Designing a nanobody against toxin YoeB

The target is toxin YoeB from Candidatus Uhrbacteria bacterium: MPPEILRITEKKHIIPYLEARQLMQQYEKVKAQLLSGDTFRTSFKELNPQNSGIWSFRINKQFRAHSIFNGNTLRVYKIDNHQ

The starting nanobody, numbered sequentially rather than by an antibody scheme, is: QVQLVESGGGLVQAGGSLRLSCTASGRTFDIDALAWFRQAPGKERDRVSAIAWDGGGTWYHDSVKGRFTISRDNAKNTVYLQMNSLKPEDTAVYYCAAYDTGGTGPYGITIYWGQGTQVTVSS

Folding the sequences together gives this model.
Amino acid sequence: MPPEILRITEKKHIIPYLEARQLMQQYEKVKAQLLSGDTFRTSFKELNPQNSGIWSFRINKQFRAHSIFNGNTLRVYKIDNHQ
Amino acid sequence: QVQLVESGGGLVQAGGSLRLSCTASGRTFDIDALAWFRQAPGKERDRVSAIAWDGGGTWYHDSVKGRFTISRDNAKNTVYLQMNSLKPEDTAVYYCAAYDTGGTGPYGITIYWGQGTQVTVSS
Repeated sequence: MPPEILRITEKKHIIPYLEARQLMQQYEKVKAQLLSGDTFRTSFKELNPQNSGIWSFRINKQFRAHSIFNGNTLRVYKIDNHQ
Repeated sequence: QVQLVESGGGLVQAGGSLRLSCTASGRTFDIDALAWFRQAPGKERDRVSAIAWDGGGTWYHDSVKGRFTISRDNAKNTVYLQMNSLKPEDTAVYYCAAYDTGGTGPYGITIYWGQGTQVTVSS
């Protein structure tokens, strides 16, 4: 079970990256879903190794965000282009 | 490269306390978090506690919450794990881990591991 997400923050380059690709509206929607506790529709999953605190979630069918969970704060450090 | 050195392990009676230290050296510029993992005989390595490098938060596994406290001293590049009210179930090799988000590893992250320090809690 993931910890409750009380806050989502981003590393410095993340927002400019999303803006350049016109992803901000989709990203903001996914953040709202995560903050409301919806881990299913966002495909929110922990990556290896087990219990690492490294979590991934879907922005859309092409892009995913990778993040580190520290306490109740989820810090996004990379946007991955799956296509 | 990041090198991690743990210390502070040992033998202690149940109910006792130990303080583990982990000192990081090398290229620590992109380290985003440090964590303590532990591995008991016959089990997989499991994350016990973590702390954000910039002081943005701490995390504890439910099995140690209220008994263990993670802290850091940025001037010494050192993270501590204060372990109180120790139980035989806490017996394990404890590993320090550093999360490098500037690396080329899977998902754009590299985890550096220390050598481990043995903690043994006798009943």

All structures and binding outcomes here are computed, not measured.

Trial 1 combines p.Ala52Gly and p.Tyr107Gly in the binder. Ala52, in CDR2, grazes the target's Asn70, while Tyr107, in CDR3, rests against target Leu47 and His66 and hydrogen-bonds through its backbone to Tyr77. The pair ranks worse than the starting design, which remains the incumbent. No reliable pose emerges. Stripping the side chain from position 107 is the likelier cause, though the two substitutions cannot be separated.

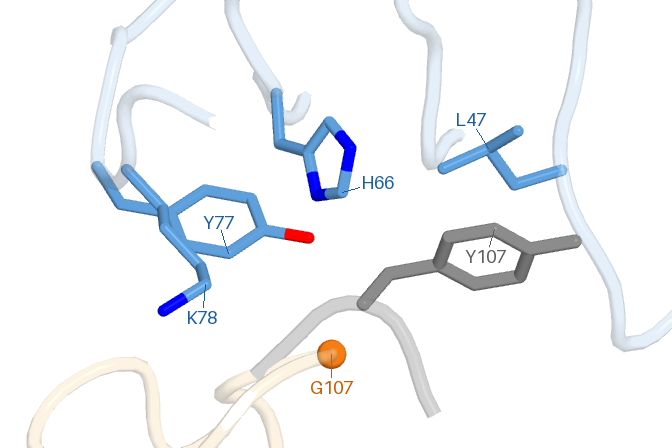
The p.Tyr107Gly site, with the old side chain gray, the new residue orange, and target Leu47, His66, Tyr77 and Lys78 blue. Only one of the repeated predictions is pictured each time, with dashes for its possible hydrogen bonds; the description keeps to bonds found in a majority of the models.

Trial 2 pairs p.Asp32Leu with p.Gly108Glu. Asp32, in CDR1, forms a salt bridge with target Arg75, and Gly108, in CDR3, brushes target Tyr77 and Lys78. The combination is predicted to be very harmful and is dropped. The binder can no longer be placed with confidence, perhaps because of the lost charge pair, the added bulk at 108, or both.

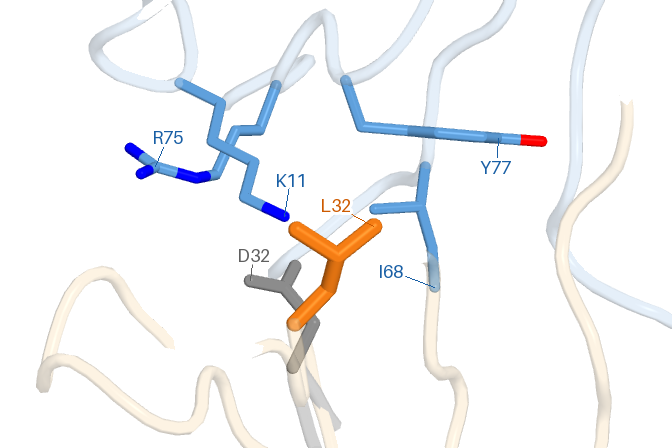
Binder p.Asp32Leu with target Lys11, Ile68, Arg75 and Tyr77.

Trial 3 is p.Ala33Gln, at a CDR1 alanine that only just reaches target Asn70. The modelled interface improves, and this design becomes the incumbent. Glutamine lies against target Ile68 and hydrogen-bonds to the backbone of Phe69. Its length and amide tip probably let it engage a strand that a methyl group can hardly use.

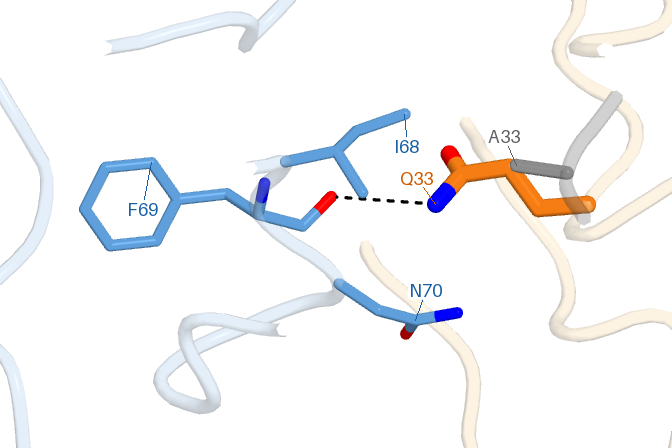
Binder p.Ala33Gln with target Ile68, Phe69 and Asn70.

Trial 4 makes p.Tyr99Lys in CDR3. The tyrosine covers target Ser52, Ile54 and Ile68 and hydrogen-bonds to the Ser52 backbone. Predicted affinity falls steeply, so tyrosine stays. There is no dependable pose to inspect, but a flexible, charged side chain is presumably a poor replacement for a ring lying over isoleucines.

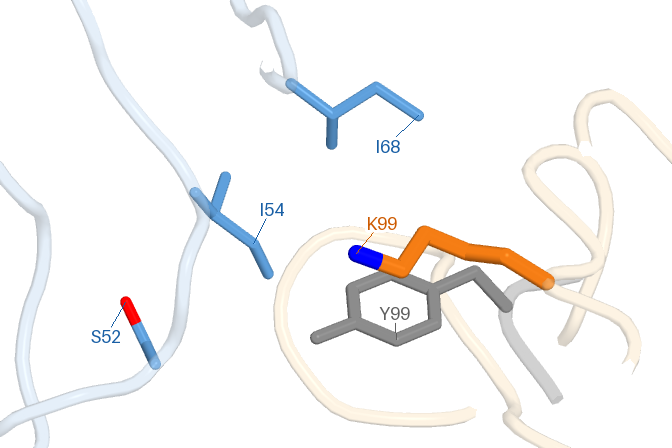
Binder p.Tyr99Lys with target Ser52, Ile54 and Ile68.

Trial 5 applies p.Gly108Ser to the glycine that skims target Tyr77 and Lys78. It ranks worse and is discarded. Serine touches and hydrogen-bonds to target Lys78, but binder Gln33 comes away from target Ile68. Even a small side chain here may shift how the binder sits, costing more than the new bond returns.

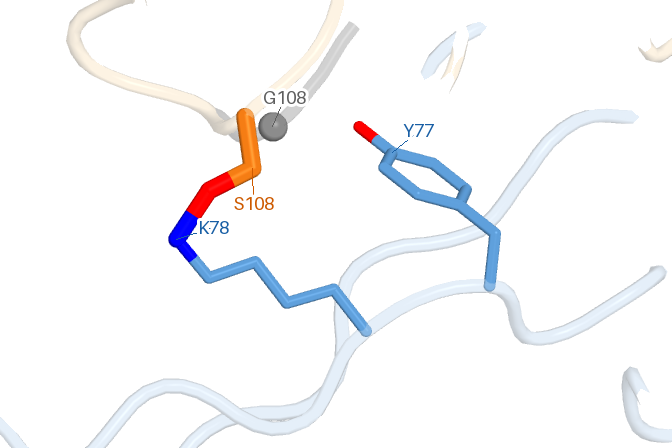
Binder p.Gly108Ser with target Tyr77 and Lys78.

Trial 6, p.Asp32Phe, replaces the salt-bridge partner of target Arg75. It is predicted to be harmless but no gain, so the incumbent stands. Phenylalanine finds no lasting contact, and binder Arg47, Tyr99 and Ile111 give up interactions with target Ser52, Ile68 and Pro49, respectively. Binder Trp53 now leans on target Arg75, which may compensate in this altered pose.

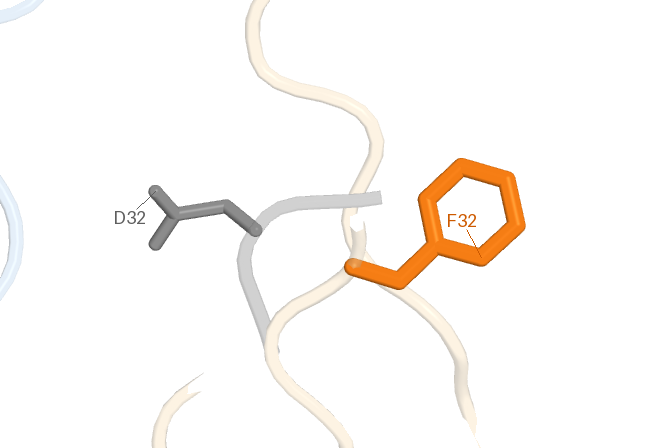
Binder p.Asp32Phe, with the old binder superimposed on the new pose.

Trial 7 is p.Ile111Leu, where CDR3 meets target Pro49. The ranking is essentially unchanged, and isoleucine is kept. Leucine makes the same contact, suggesting that the proline accepts either branching pattern in a hydrophobic side chain of this size.

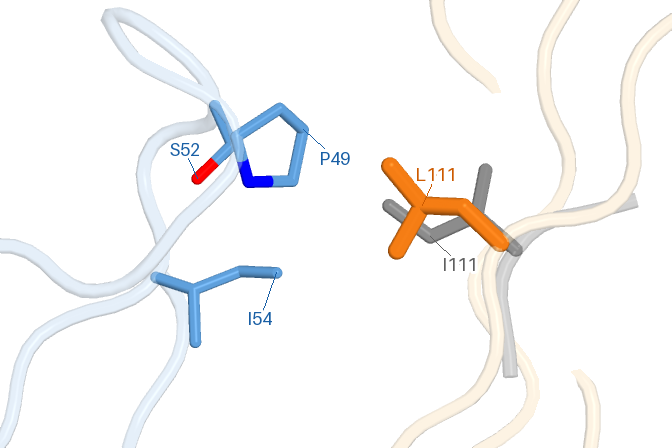
Binder p.Ile111Leu with target Pro49, Ser52 and Ile54.

Trial 8 introduces p.Gly57Asp in CDR2, where the glycine backbone hydrogen-bonds to target Asn70. Predicted affinity holds about level, and the substitution is not adopted. Aspartate forms a salt bridge with target Arg7, touches Asn70 and hydrogen-bonds to Thr73. Losses elsewhere may cancel these gains: binder Gln33 leaves target Ile68, and binder Arg47 loses its bond to the target's Ser52 backbone.

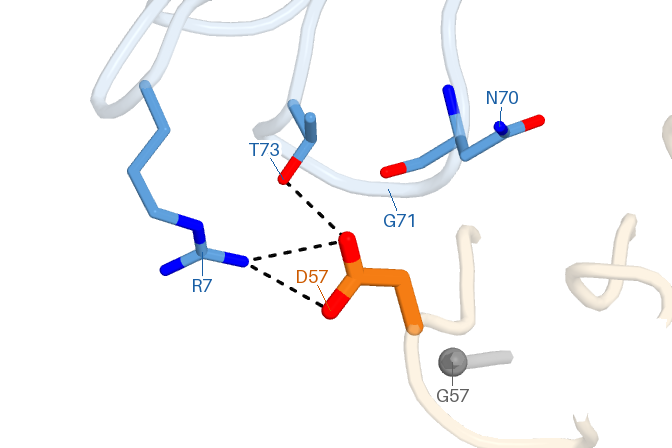
Binder p.Gly57Asp with target Arg7, Asn70, Gly71 and Thr73.

Trial 9, p.Asp54Val, changes a CDR2 residue with no persistent target contact. It is predicted to be helpful and is carried forward. The valine backbone hydrogen-bonds to target Asn70. Binder Trp59 gains target Pro3, binder Arg47 trades target Ser52 for Gly53, and binder Tyr99 loses target Ile68. Since valine's own contact is through the main chain, the benefit may be indirect, arising from how the loop settles.

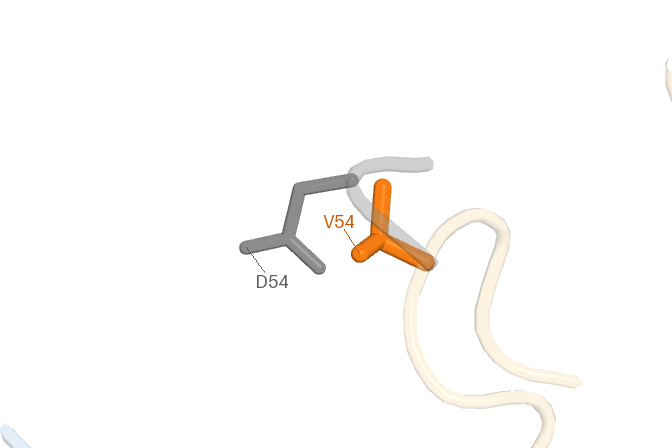
Binder p.Asp54Val, with no target residue near enough to draw.

Trial 10 is p.Gly102Asp, at a CDR3 glycine in marginal contact with target Lys11. Predicted affinity rises, giving a new incumbent. Aspartate forms a salt bridge with that lysine, and the gain probably comes from adding a complementary charge without disturbing other contacts.

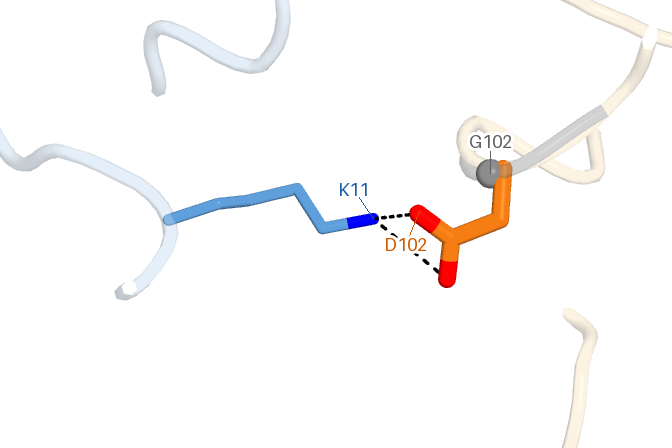
Binder p.Gly102Asp with target Lys11.

Trial 11 combines p.Gly57Gln and p.Tyr107Lys. The Gly57 backbone bonds to target Asn70. Tyr107 by now lies against target Leu47, Ile54 and His66, bonds to the Asn48 backbone, and uses its own backbone to bond to Tyr77. The pair ranks better, and both join the incumbent. Gln57 rests on target Asn70, while Lys107 retains the Leu47 contact and Tyr77 bond, its aliphatic stem perhaps standing in for the ring. In the binder framework, Phe37 gains target Pro49, and Asp46 touches and hydrogen-bonds to target Gln50, although the contacts with target Gly53 and Pro3 disappear. Neither substitution can be credited alone.

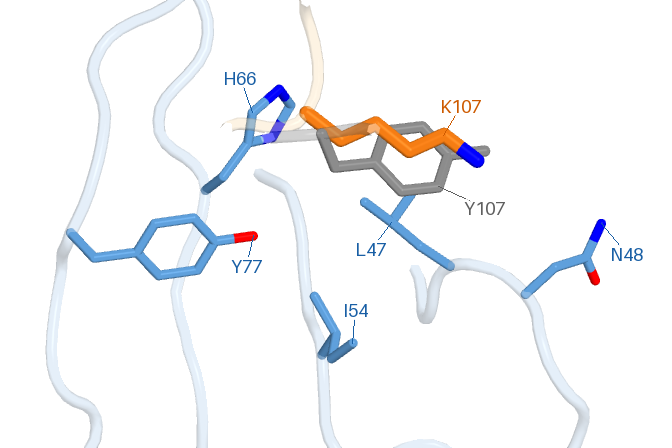
Binder p.Tyr107Lys with target Leu47, Asn48, Ile54, His66 and Tyr77.

Trial 12 pairs p.Gln57His with p.Ile111Trp, at residues touching target Asn70 and Pro49, respectively. The modelled interface deteriorates, and neither is kept. Histidine spans target Asn70 and Gly71, and tryptophan covers Pro49, Ser52 and Ile54. Binder Trp59 and Lys107 also gain contacts, but the binder's Gly105 backbone loses its hydrogen bond to target Lys78. One or both rings may displace CDR3 despite the wider contact.

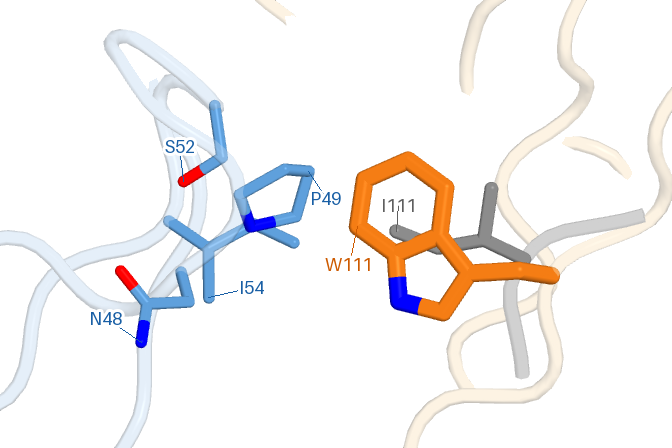
Binder p.Ile111Trp with target Asn48, Pro49, Ser52 and Ile54.

Trial 13, p.Asp32Glu, lengthens the acid paired with target Arg75. It ranks about the same, so aspartate remains. Glutamate preserves the salt bridge and also reaches target Ile68, suggesting that the charge pair tolerates an extra methylene.

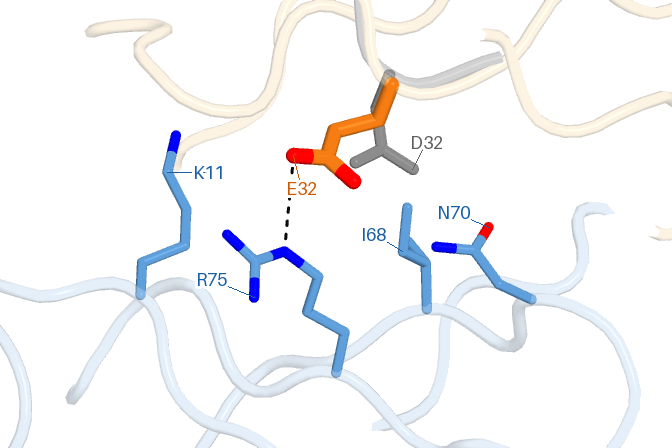
Binder p.Asp32Glu with target Lys11, Ile68, Asn70 and Arg75.

Trial 14 makes p.Asp102Tyr at the salt bridge to target Lys11. Predicted affinity falls, and the incumbent stands. Tyrosine lies alongside the lysine, but a neutral ring apparently cannot replace the attraction of a carboxylate.

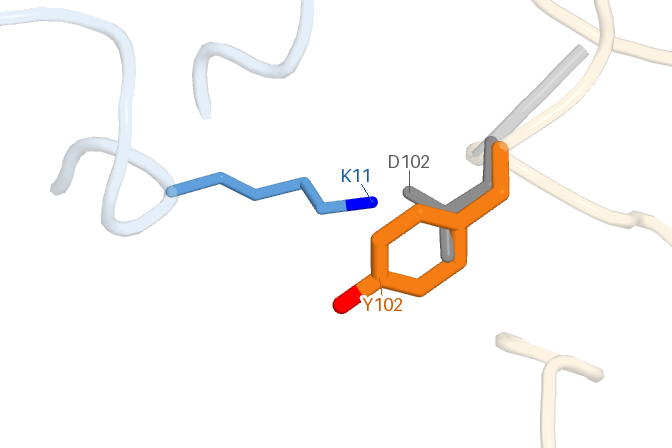
Binder p.Asp102Tyr with target Lys11.

Trial 15 combines p.Asp32Asn, at the partner of target Arg75, with p.Gly108Glu, at the glycine grazing target Tyr77 and Lys78. The pair is predicted to be harmful and is set aside. Asparagine touches target Ile68 and hydrogen-bonds to Asn70, but the salt bridge is gone. Glutamate merely brushes target His66, Tyr77 and Lys78, while binder Lys107 loses both target Leu47 and Tyr77. The missing charge at 32 and crowding at 108 could each contribute.

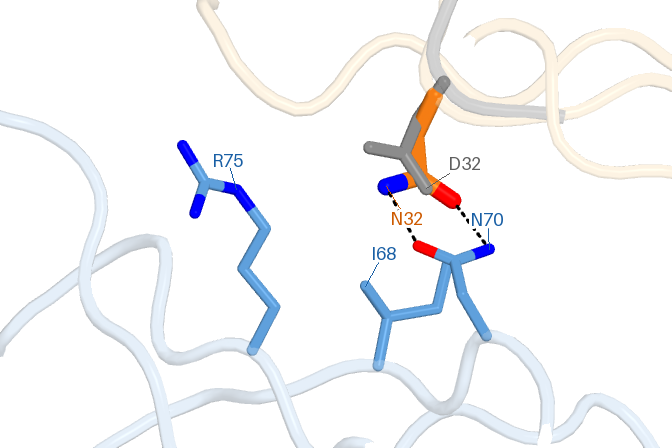
Binder p.Asp32Asn with target Ile68, Asn70 and Arg75.

Trial 16 is p.Thr104Pro, at a CDR3 threonine lightly touching target Lys78. The modelled interface is about as good as before, and threonine is retained. Proline makes no consistent target contact, so this position probably contributes little directly.

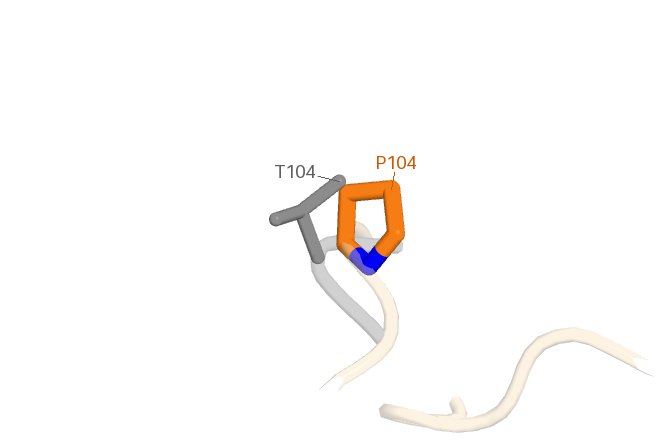
Binder p.Thr104Pro, with no target residue near enough to draw.

Trial 17 repeats p.Asp32Phe on the present incumbent, where aspartate still pairs with target Arg75. This time it ranks far worse and is rejected. The ring sits against target Ile68 and Arg75, binder Gln33 loses Ile68, and binder Gly105 loses its bond to target Lys78. The contact that binder Trp53 gained in trial 6 does not appear, so the cost of losing the acid seems to depend on whether the rest of the binder can compensate.

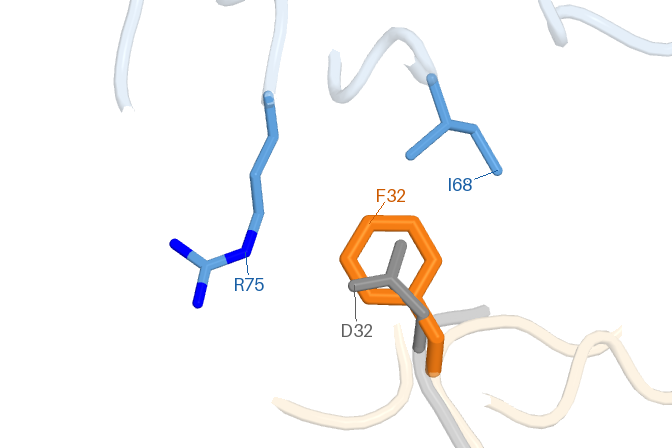
Binder p.Asp32Phe with target Ile68 and Arg75.

Trial 18, p.Tyr99Phe, removes the hydroxyl from a residue that bonds to the target's Ser52 backbone and covers Ile54 and Ile68. The modelled interface deteriorates, so tyrosine stays. Phenylalanine still covers both isoleucines, but the Ser52 bond goes, as do bonds from binder Asp46 and Arg47 to target Gln50. The hydroxyl probably helps hold this target loop against the framework.

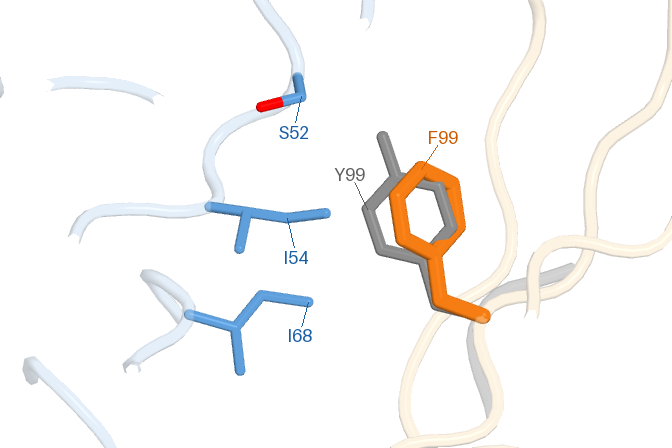
Binder p.Tyr99Phe with target Ser52, Ile54 and Ile68.

Trial 19 makes p.Thr101Asn in CDR3, where threonine hydrogen-bonds to target Lys11 and rests on Tyr77. Predicted affinity falls, and the substitution is dropped. Asparagine engages target Lys11 through side chain and backbone, joined by the binder's Gly103 backbone, but leaves Tyr77. Binder Gln33, Gly105 and Lys107 also lose target Ile68, Lys78 and Leu47, respectively. The loop seems drawn toward the lysine at the expense of its broader fit.

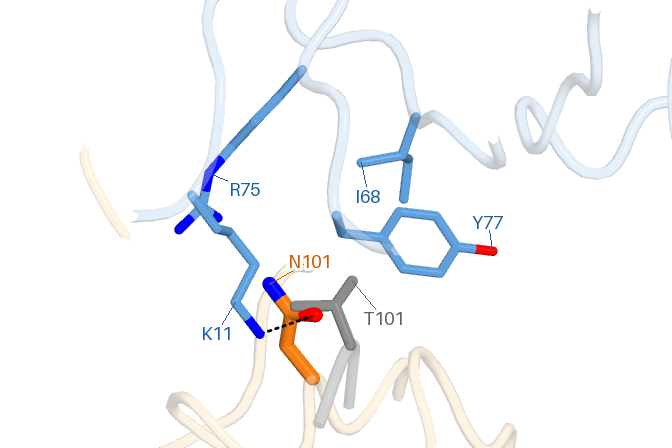
Binder p.Thr101Asn with target Lys11, Ile68, Arg75 and Tyr77.

The best design overall is the incumbent from trial 11, carrying p.Ala33Gln, p.Asp54Val, p.Gly57Gln, p.Gly102Asp and p.Tyr107Lys. It ranks far better than the start, and its interface is predicted with confidence.

Its sequence is: QVQLVESGGGLVQAGGSLRLSCTASGRTFDIDQLAWFRQAPGKERDRVSAIAWVGGQTWYHDSVKGRFTISRDNAKNTVYLQMNSLKPEDTAVYYCAAYDTDGTGPKGITIYWGQGTQVTVSS

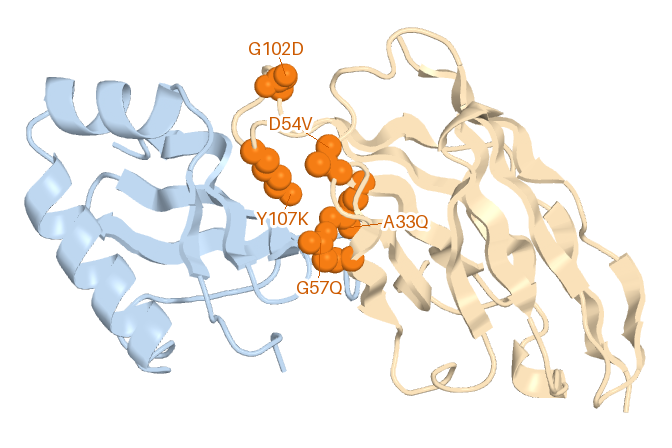
The final complex, with the target pale blue, the binder pale orange and the side chains that differ from the start as orange spheres.

Against YoeB, the predictions favor acids facing the basic residues Arg75 and Lys11: aspartate or glutamate at binder position 32, and aspartate at 102. The target's hydrophobic Ile54, Ile68 and Tyr77 are best served by binder Tyr99, with its hydroxyl intact, together with Gln33, Thr101 and the unvaried Ile109. The target loop from Pro49 to Ser52 meets binder framework residues Phe37, Asp46, Arg47 and Trp113, and accepts isoleucine or leucine at binder position 111. Valine is favored at binder position 54, while Gln57 and Lys107 are supported only as a pair.

The predictions argue against adding a side chain at binder position 108, putting lysine at 99, or giving up either acid, although one earlier design tolerates losing Asp32. Glycine at 107 and tryptophan at 111 are suspect, but each appears only alongside another substitution. Extra local contacts are not enough: a new side chain is favored only when the binder as a whole still sits well on the target.